# Editing a nanobody against an arginine-rich site on a TrmB domain

Arginine and lysine pose a double problem for a binder: their charged tips need water or polar partners, while their long stems offer surface to pack against. Both crowded this site on the transcription regulator TrmB N-terminal domain-containing protein from Pyrodictium sp., among glutamates and a few nonpolar residues.

Target sequence: MSAILQDLIPSSDTGNSEQVRVDRLKCMLKCIFGLSEEEAFVLAYFVLNSEKATVKEISTKIGRNPEVVRRALRKLYAKGLVDRQSYPLRRGGRAYIYSPKPGLVEALTRMCKEINRTLSSVWKVKVC

Starting nanobody (VHH): QVQLVESGGGLVQAGGSLRLSCAASGSLFDIEGMGWYRQAPGKQRELVAVIYDDDEIEYADSVEGRSTISSDNAKNTVYLQLSSLKPEDTAVYYCNAKRPVSPDSYEFVDYWGQGTQVTVSS

A model of the two together, with the target as the first chain:
């Protein structure tokens, strides 16, 4: 929903337009999935990028402490919103690479349609 | 409450090795990760290595390739094997355990040991 609405934001604001879109997307994800601020920020990264990423890559891109990002990813994984694959480290142990759950954007689109259909039947409101 | 007791520090010549141990006791149910930090004189405490409850490991770039973290969950003990030691590795090494404030929080409580001195000569 936030991503769709952000297409309607005037493009004359170049300095903060990406941050405004990210903030709106985070708000939508928090409401739809019941996420913390940190989980929503990390999940928004995957909505916008759709590529596998490590904790370090996400931390750098969104400017958040790696410890916070790692905890957010673990919670998102437990909620079934991201996948992860392990790979072995040279000196033992493992690291993880995370990816968005397939169909995440499509699921968001279906939820937007359902909200709109429900509200239209009751209140003649177009949400998406 | 968590208590952490380090051992294995000492004086070692450059190029040598040490194995640090950290025994944990107390309420360990919710500990998410255990690891090691170090603080050299006049510097900020920095990560060395951490192992998490899903076996994920993170190493600091400055020690990658020269350190190995492992755990023995039956003994609630975490080990740090340091090799190819340099004088720059001289520091107090602290065991660390991390517990989330609550299951849904992104705030956590850090528990620290008293530290063990590692001194690398030459």
């Amino acid at each position: 929903m936030s991503a769709i609405l952000q297409d309607l934001i005037p493009s004359s604001d170049t300095g903060n337009s990406e941050q405004v879109r990210v903030d709106r997307l985070k708000c939508m994800l928090k409401c739809i999935f019941g996420l913390s601020e940190e989980e929503a920020f990390v999940l928004a990264y995957f909505v916008l990028n759709s590529e596998k990423a490590t904790v370090k890559e996400i931390s750098t891109k969104i400017g958040r402490n790696p410890e916070v990002v790692r905890r957010a990813l673990r919670k998102l994984y437990a909620k079934g919103l991201v996948d992860r694959q392990s790979y072995p480290l040279r000196r033992g142990g493992r690291a993880y690479i995370y990816s968005p759950k397939p169909g995440l954007v499509e699921a968001l689109t279906r939820m937007c349609k359902e909200i709109n259909r429900t509200l239209s039947s009751v209140w003649k409101v177009k949400v998406c | 409450q968590v208590q952490l007791v380090e051992s294995g520090g000492g004086l070692v010549q450059a190029g040598g090795s040490l194995r640090l141990s950290c025994a944990a006791s107390g309420s360990l149910f919710d500990i998410e990760g255990m690891g090691w930090y170090r603080q050299a004189p006049g510097k900020q405490r920095e990560l060395v290595a951490v192992i998490y409850d899903d076996d994920e490991i993170e190493y600091a770039d400055s020690v990658e390739g020269r350190s190995t973290i492992s755990s023995d969950n039956a003994k609630n003990t975490v080990y740090l094997q340091l090799s190819s030691l340099k004088p720059e590795d001289t520091a107090v090494y602290y065991c660390n355990a991390k517990r989330p404030v609550s299951p849904d929080s992104y705030e956590f409580v850090d528990y620290w040991g008293q530290g063990t001195q590692v001194t690398v000569s030459s």

Residues are numbered sequentially along each chain, not by an antibody scheme. Every structure was modelled, and every binding outcome was predicted from the modelled interface rather than measured.

## I57L + S105N

The I57L + S105N variant's predicted affinity for the target decreased from that of the starting design. Binder I57, in CDR2, had rested against target L89 and G93 and formed a backbone hydrogen bond with target R94. In CDR3, the backbone of S105 had bonded to target R71. The variant could not be placed reliably, and neither edit could be blamed alone.

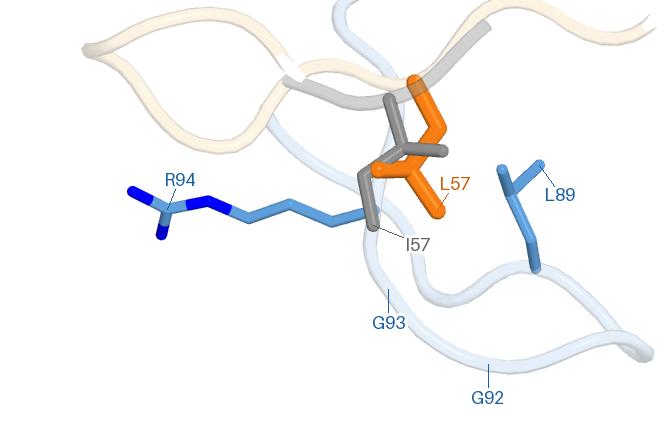
Binder edit I57L beside target L89, G93 and R94, with the old side chain gray, the new one orange and target residues blue. Only one of the repeated predictions is pictured each time, with dashes for its possible hydrogen bonds; the discussion ignores those that don't recur across predictions.

## Y52V + S102L + S105L

It seemed from the prediction that the Y52V + S102L + S105L variant bound about as strongly as the starting design, which stayed in place. In CDR2, V52 kept the tyrosine's packing against target R70 but lacked its hydrogen bond to target E67. Binder L102 only grazed target R71, as the serine had, and L105 lost its backbone bond there. Elsewhere, binder E56 and E58 gained salt bridges while E32 and D54 lost some, so gains may have offset losses.

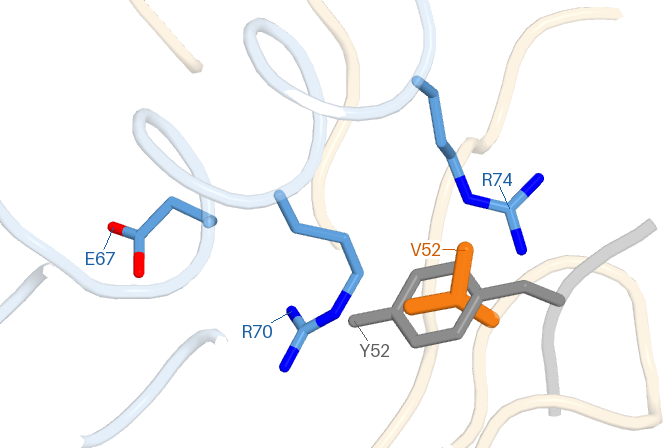
Binder edit Y52V with target E67, R70 and R74.

## D54V + I57Q

The D54V + I57Q variant was predicted to be a far worse binder than the starting design. In CDR2, D54 had formed salt bridges with target R74 and R84 and a backbone hydrogen bond to target Y96. Valine removed the charge, while glutamine put a polar group where binder I57 had met target L89. Either could have hurt, but no dependable complex emerged to tell them apart.

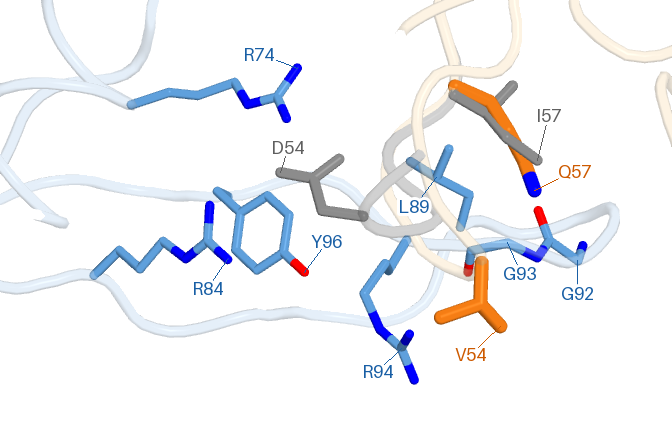
Binder edits D54V + I57Q laid onto the earlier design's pose, near target R74, R84, L89 and R94.

## D54F + Y106H

Predicted affinity after D54F + Y106H was reduced. The binder again lost the D54 carboxylate, this time along with Y106, a CDR3 ring that had lain against target S36, E38, V68, R71, A72 and K75 and hydrogen-bonded to target E39. Histidine is smaller and more polar and may have covered that patch poorly, though the variant's placement was uncertain.

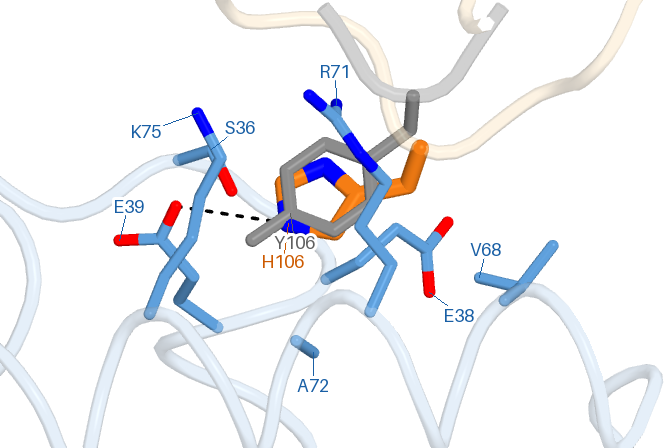
Binder edit Y106H among target E39, V68, R71, A72 and K75.

## P103W

Bearing the P103W edit, the binder was predicted to bind less strongly. The backbone of binder P103 had hydrogen-bonded to target K75. Proline restricts a loop's shape, so a bulky, more flexible replacement may have unsettled CDR3. The new contacts could not be determined.

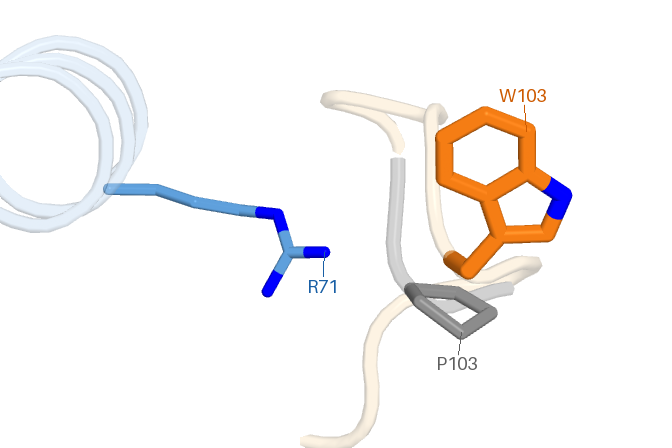
Binder edit P103W near target R71.

## D54E

Predicted engagement of the target by the D54E variant waned sharply. The edit kept the charge and added just one methylene, yet left no reliable binding geometry. This suggested that the salt bridges to target R74 and R84 depended on aspartate's short reach as well as its charge.

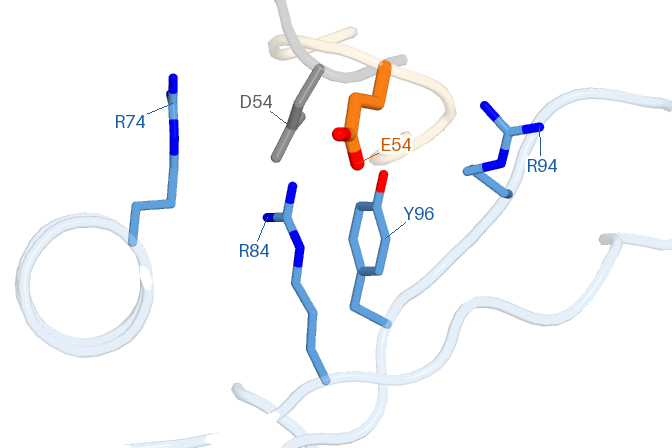
Binder edit D54E superimposed on the earlier design's pose, with target R74, R84, R94 and Y96.

## D104L + F108V

The D104L + F108V variant's computed affinity for the target decreased. In CDR3, D104 had only brushed target K75, and F108 had only brushed target R71. Such faint contacts did not explain the loss, and the variant gave no trustworthy structure to inspect.

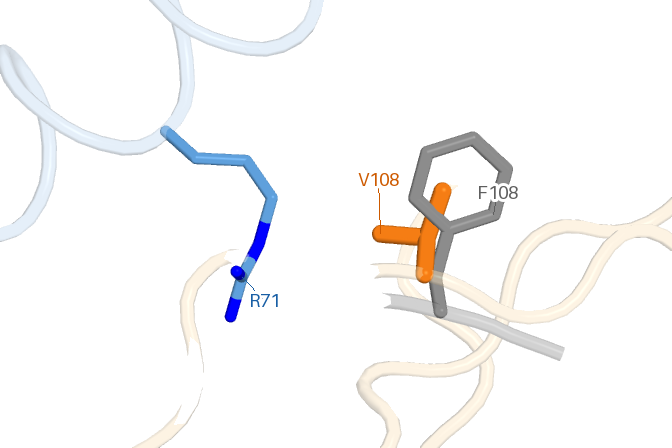
Binder edit F108V beside target R71.

## D54E + S105I

In the modelling, the D54E + S105I variant seemed to bind far less strongly than the starting design. The edits altered the binder's partner for target R74 and R84 and a residue whose backbone bonded to target R71. No clear arrangement emerged, but D54E alone had already caused a large drop, so S105I was not needed to explain this one.

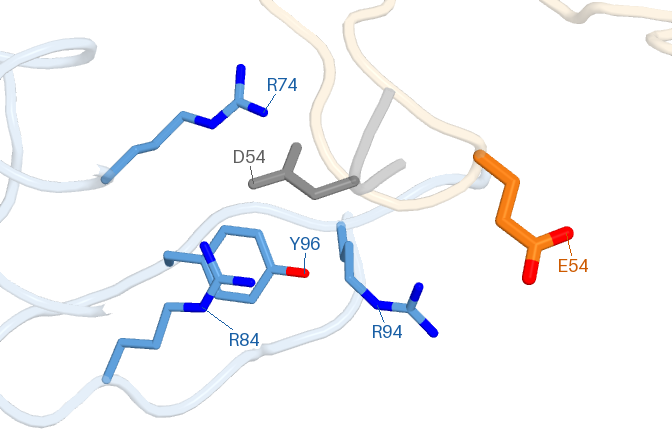
Binder edit D54E overlaid on the earlier design's pose, beside target R74, R84, R94 and Y96.

## S105A + E107V + F108V

The S105A + E107V + F108V variant was a worse predicted binder than the starting design. Binder S105 had bonded to target R71 through its backbone, F108 had lain at that arginine's edge, and E107 had no lasting partner. The variant's placement was unresolved, and the old side-chain contacts offered little explanation.

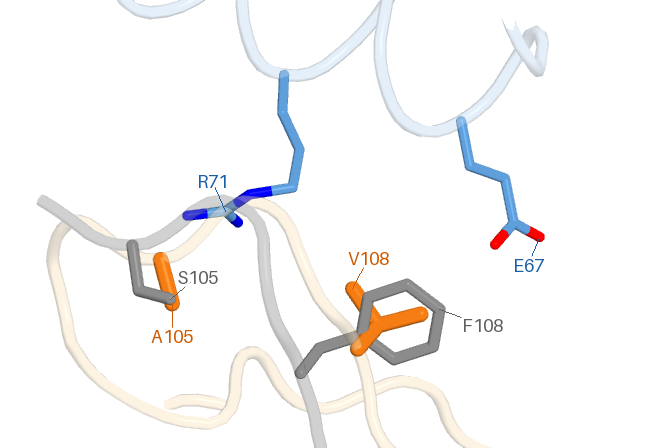
Binder edits S105A + F108V with target E67 and R71.

## D104K

After D104K, modelled affinity for the target was reduced, leaving the start as the best design so far. Binder D104 had made only glancing contact with target K75, and the lysine could not be located with confidence. Both edits tried at this position removed a negative charge near a basic surface, so longer-range attraction may have mattered.

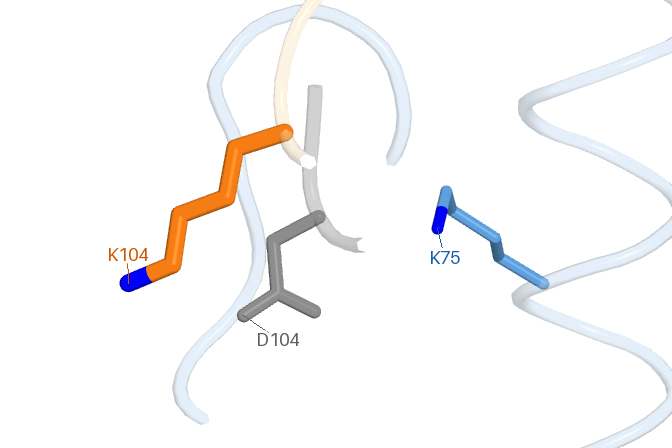
Binder edit D104K near target K75.

## E32Y

Bearing the E32Y edit, the binder was predicted to bind more strongly, and it became the best design so far. In CDR1, E32 had formed salt bridges with target R71 and R74. Tyrosine instead packed against target R70 and R74 and hydrogen-bonded to the backbone of R71.

Binder Y52 and D54 gained packing against target E67 and R74, respectively, and binder E58 gained a salt bridge to target R70. With CDR2 acids already serving target R74, the glutamate may have been surplus.

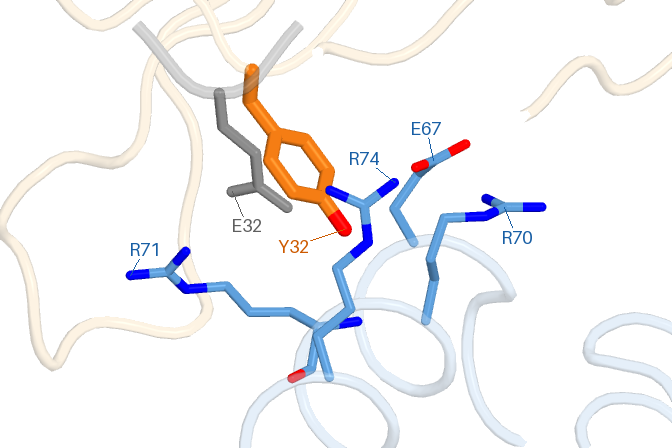
Binder edit E32Y with target E67, R70, R71 and R74.

## Y32A + Y106D + V109I

Modelled engagement by the Y32A + Y106D + V109I variant fell steeply relative to the E32Y design. Alanine removed the binder ring beside target R70 and R74, and aspartate replaced the ring beside target E38, E39 and V68. Binder V109 had no stable contact. Lost packing and repulsion between acids at binder position 106 were plausible causes, but the edits were not separated and the complex was uncertain.

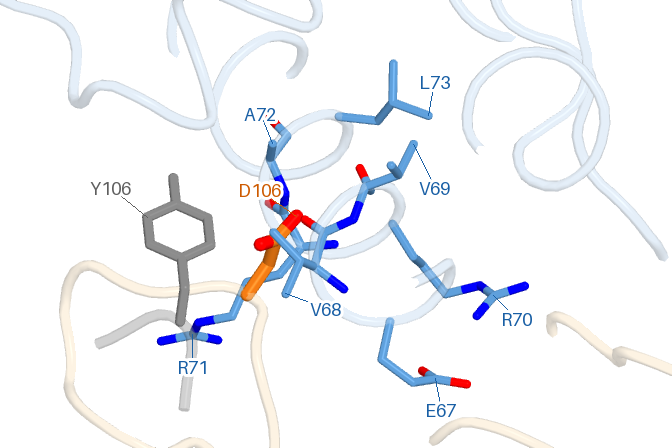
Binder edit Y106D laid onto the earlier design's pose, beside target V68, R71 and A72.

## D55E + Y59H + S102I

The D55E + Y59H + S102I variant appeared, by prediction, to bind less strongly than the E32Y design. Binder D55 had only skimmed target R94 in that design, whereas E55 packed against it and made a backbone-to-backbone hydrogen bond. However, binder H59 lost the tyrosine's packing with target L89, and I102 lost a faint contact with target R71.

Binder Y32 traded packing on target R74 for a hydrogen bond to target E67, and P103 lost its backbone bonds to target R71 and K75. These losses apparently outweighed the gains.

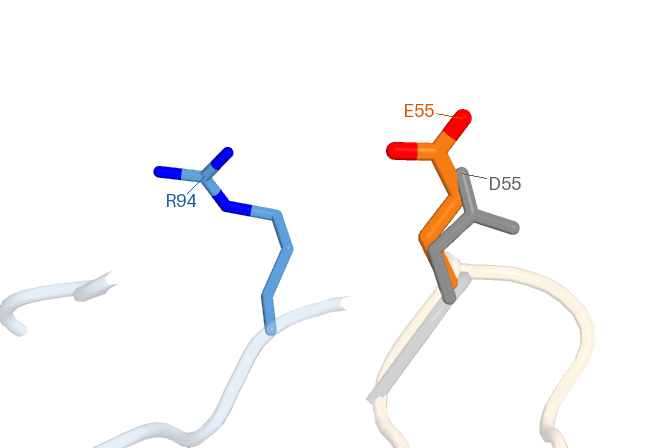
Binder edit D55E beside target R94.

## Y32P + D55E + P100A

The Y32P + D55E + P100A variant was predicted to be a better binder than the E32Y design, and all three edits were carried forward. Binder E55 made a backbone hydrogen bond, packing and a salt bridge with target R94. Binder P32 and A100 gave up packing, keeping only slight contact with target R74 and R71, respectively.

Elsewhere, binder Y52 reached target R74, T68 hydrogen-bonded to target R91, and F108 met target V68, while binder D54 and Y106 shed some contacts. No single edit could take the credit, and D55E had also appeared in a losing variant.

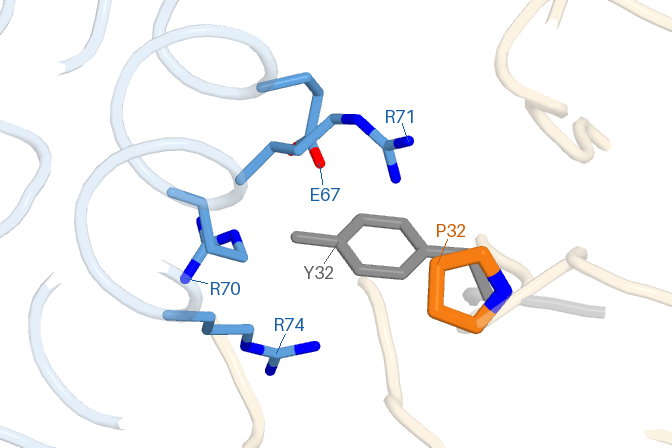
Binder edit Y32P with target E67, R70, R71 and R74.

## I57D

Predicted affinity after I57D was greatly reduced from the best design so far. Binder I57 had covered target L89 and G93 beside its backbone bond to target R94. A carboxylate there would offer little nonpolar surface and be costly to strip of water. That remained an inference, since the variant found no convincing position on the target.

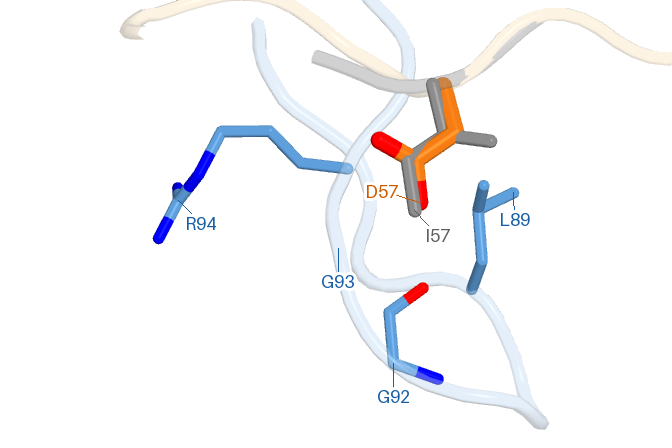
Binder edit I57D superimposed on the earlier design's pose, with target L89, G92, G93 and R94.

## E56M + S102M + Y106L

Bearing E56M + S102M + Y106L, the binder was expected to bind far less strongly. Binder E56 had formed salt bridges with target R70 and R74 and leaned on target Y96, while the S102 backbone had bonded to target R71. Losing that acid or the binder's broad Y106 ring could have been costly, but no reliable structure showed which.

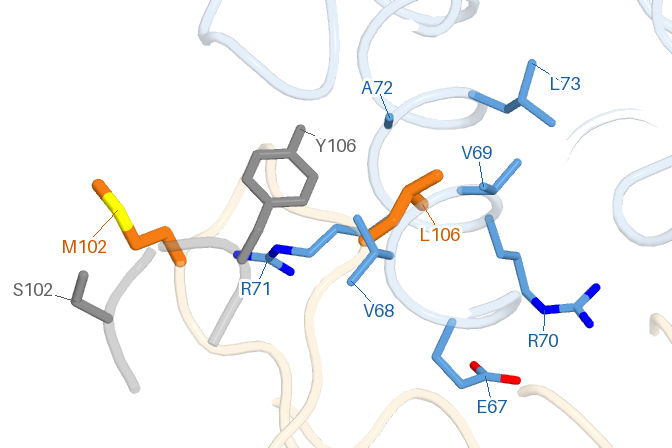
Binder edits Y106L + S102M overlaid on the earlier design's pose, near target V68, R71 and A72.

## Y52F + I57M + Y59S

Computed engagement of the target by the Y52F + I57M + Y59S variant waned. Binder F52 still packed against target R70 and R74 but lost the tyrosine's hydrogen bonds to target E67 and R70. Binder M57 kept its backbone bond to target R94 but lay against target G92 and G93, away from L89, which binder S59 also failed to reach.

Binder D61 lost a salt bridge to target K56. Relief of a like-charge encounter between binder E58 and target E67 apparently did not compensate.

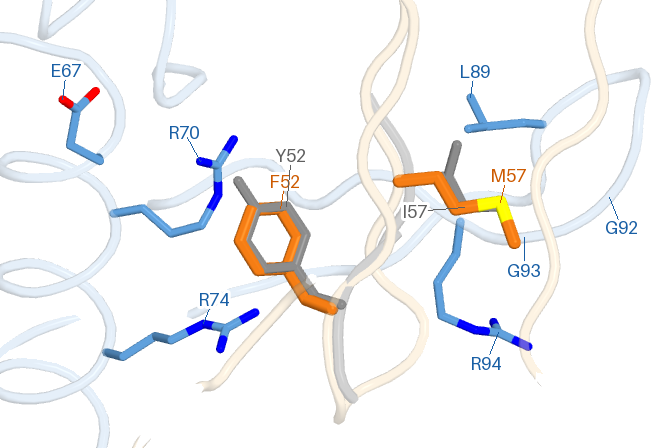
Binder edits I57M + Y52F with target E67, R70, R74, L89 and R94.

## A100P + Y106F

The A100P + Y106F variant's predicted affinity increased, and it became the best design so far. Restoring binder P100 recovered packing against target R71. Binder F106 gave up the hydrogen bond to target E39 but kept the tyrosine's packing and extended it to target K75. The hydroxyl therefore seemed dispensable here, although either edit could have supplied the gain.

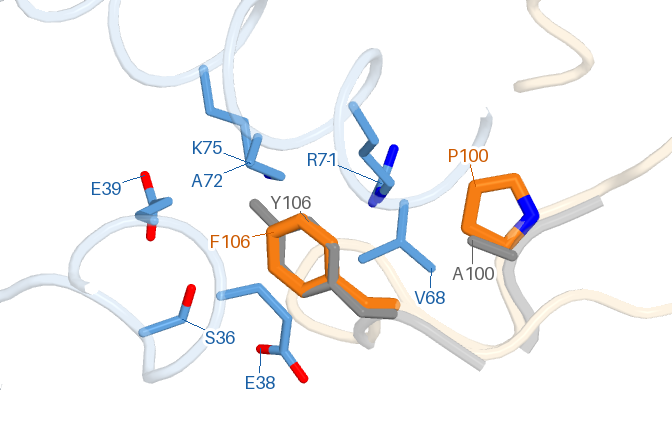
Binder edits Y106F + A100P among target E39, V68, R71, A72 and K75.

## The resulting design: E32P + D55E + Y106F

The last variant was the best overall. It differed from the start by E32P + D55E + Y106F and was predicted to bind far better, with moderate confidence in its modelled interface.

Final sequence: QVQLVESGGGLVQAGGSLRLSCAASGSLFDIPGMGWYRQAPGKQRELVAVIYDDEEIEYADSVEGRSTISSDNAKNTVYLQLSSLKPEDTAVYYCNAKRPVSPDSFEFVDYWGQGTQVTVSS

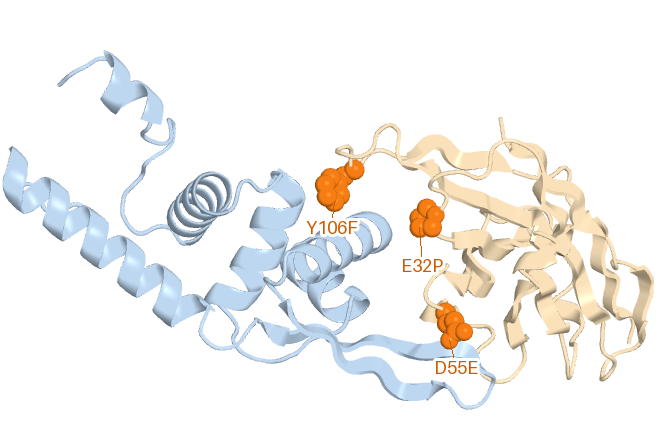
The whole final complex, with the target pale blue, the binder pale orange and side chains that differ from the start as orange spheres.

## What the predictions favored

The predictions favored an acidic CDR2, with binder D53, D54, E56 and E58 pairing with the cluster of target R70, R74 and R84. Binder position 54 called for aspartate specifically. Binder E55 and I57 held the backbone of target R94, and isoleucine's nonpolar side chain suited target L89 and G93. Binder Y52 supplied packing and hydrogen bonds, though valine was tolerated in one combination. Binder position 32 did not need an acid.

In CDR3, the predictions favored phenylalanine or tyrosine at 106 against target V68, R71 and A72, with P100 packing on target R71 and the loop backbone around P103 bonding to target R71 and K75. The clearest binder changes to avoid, each tested alone, were lengthening D54, putting an acid at 57, replacing P103 with tryptophan and reversing the charge at 104.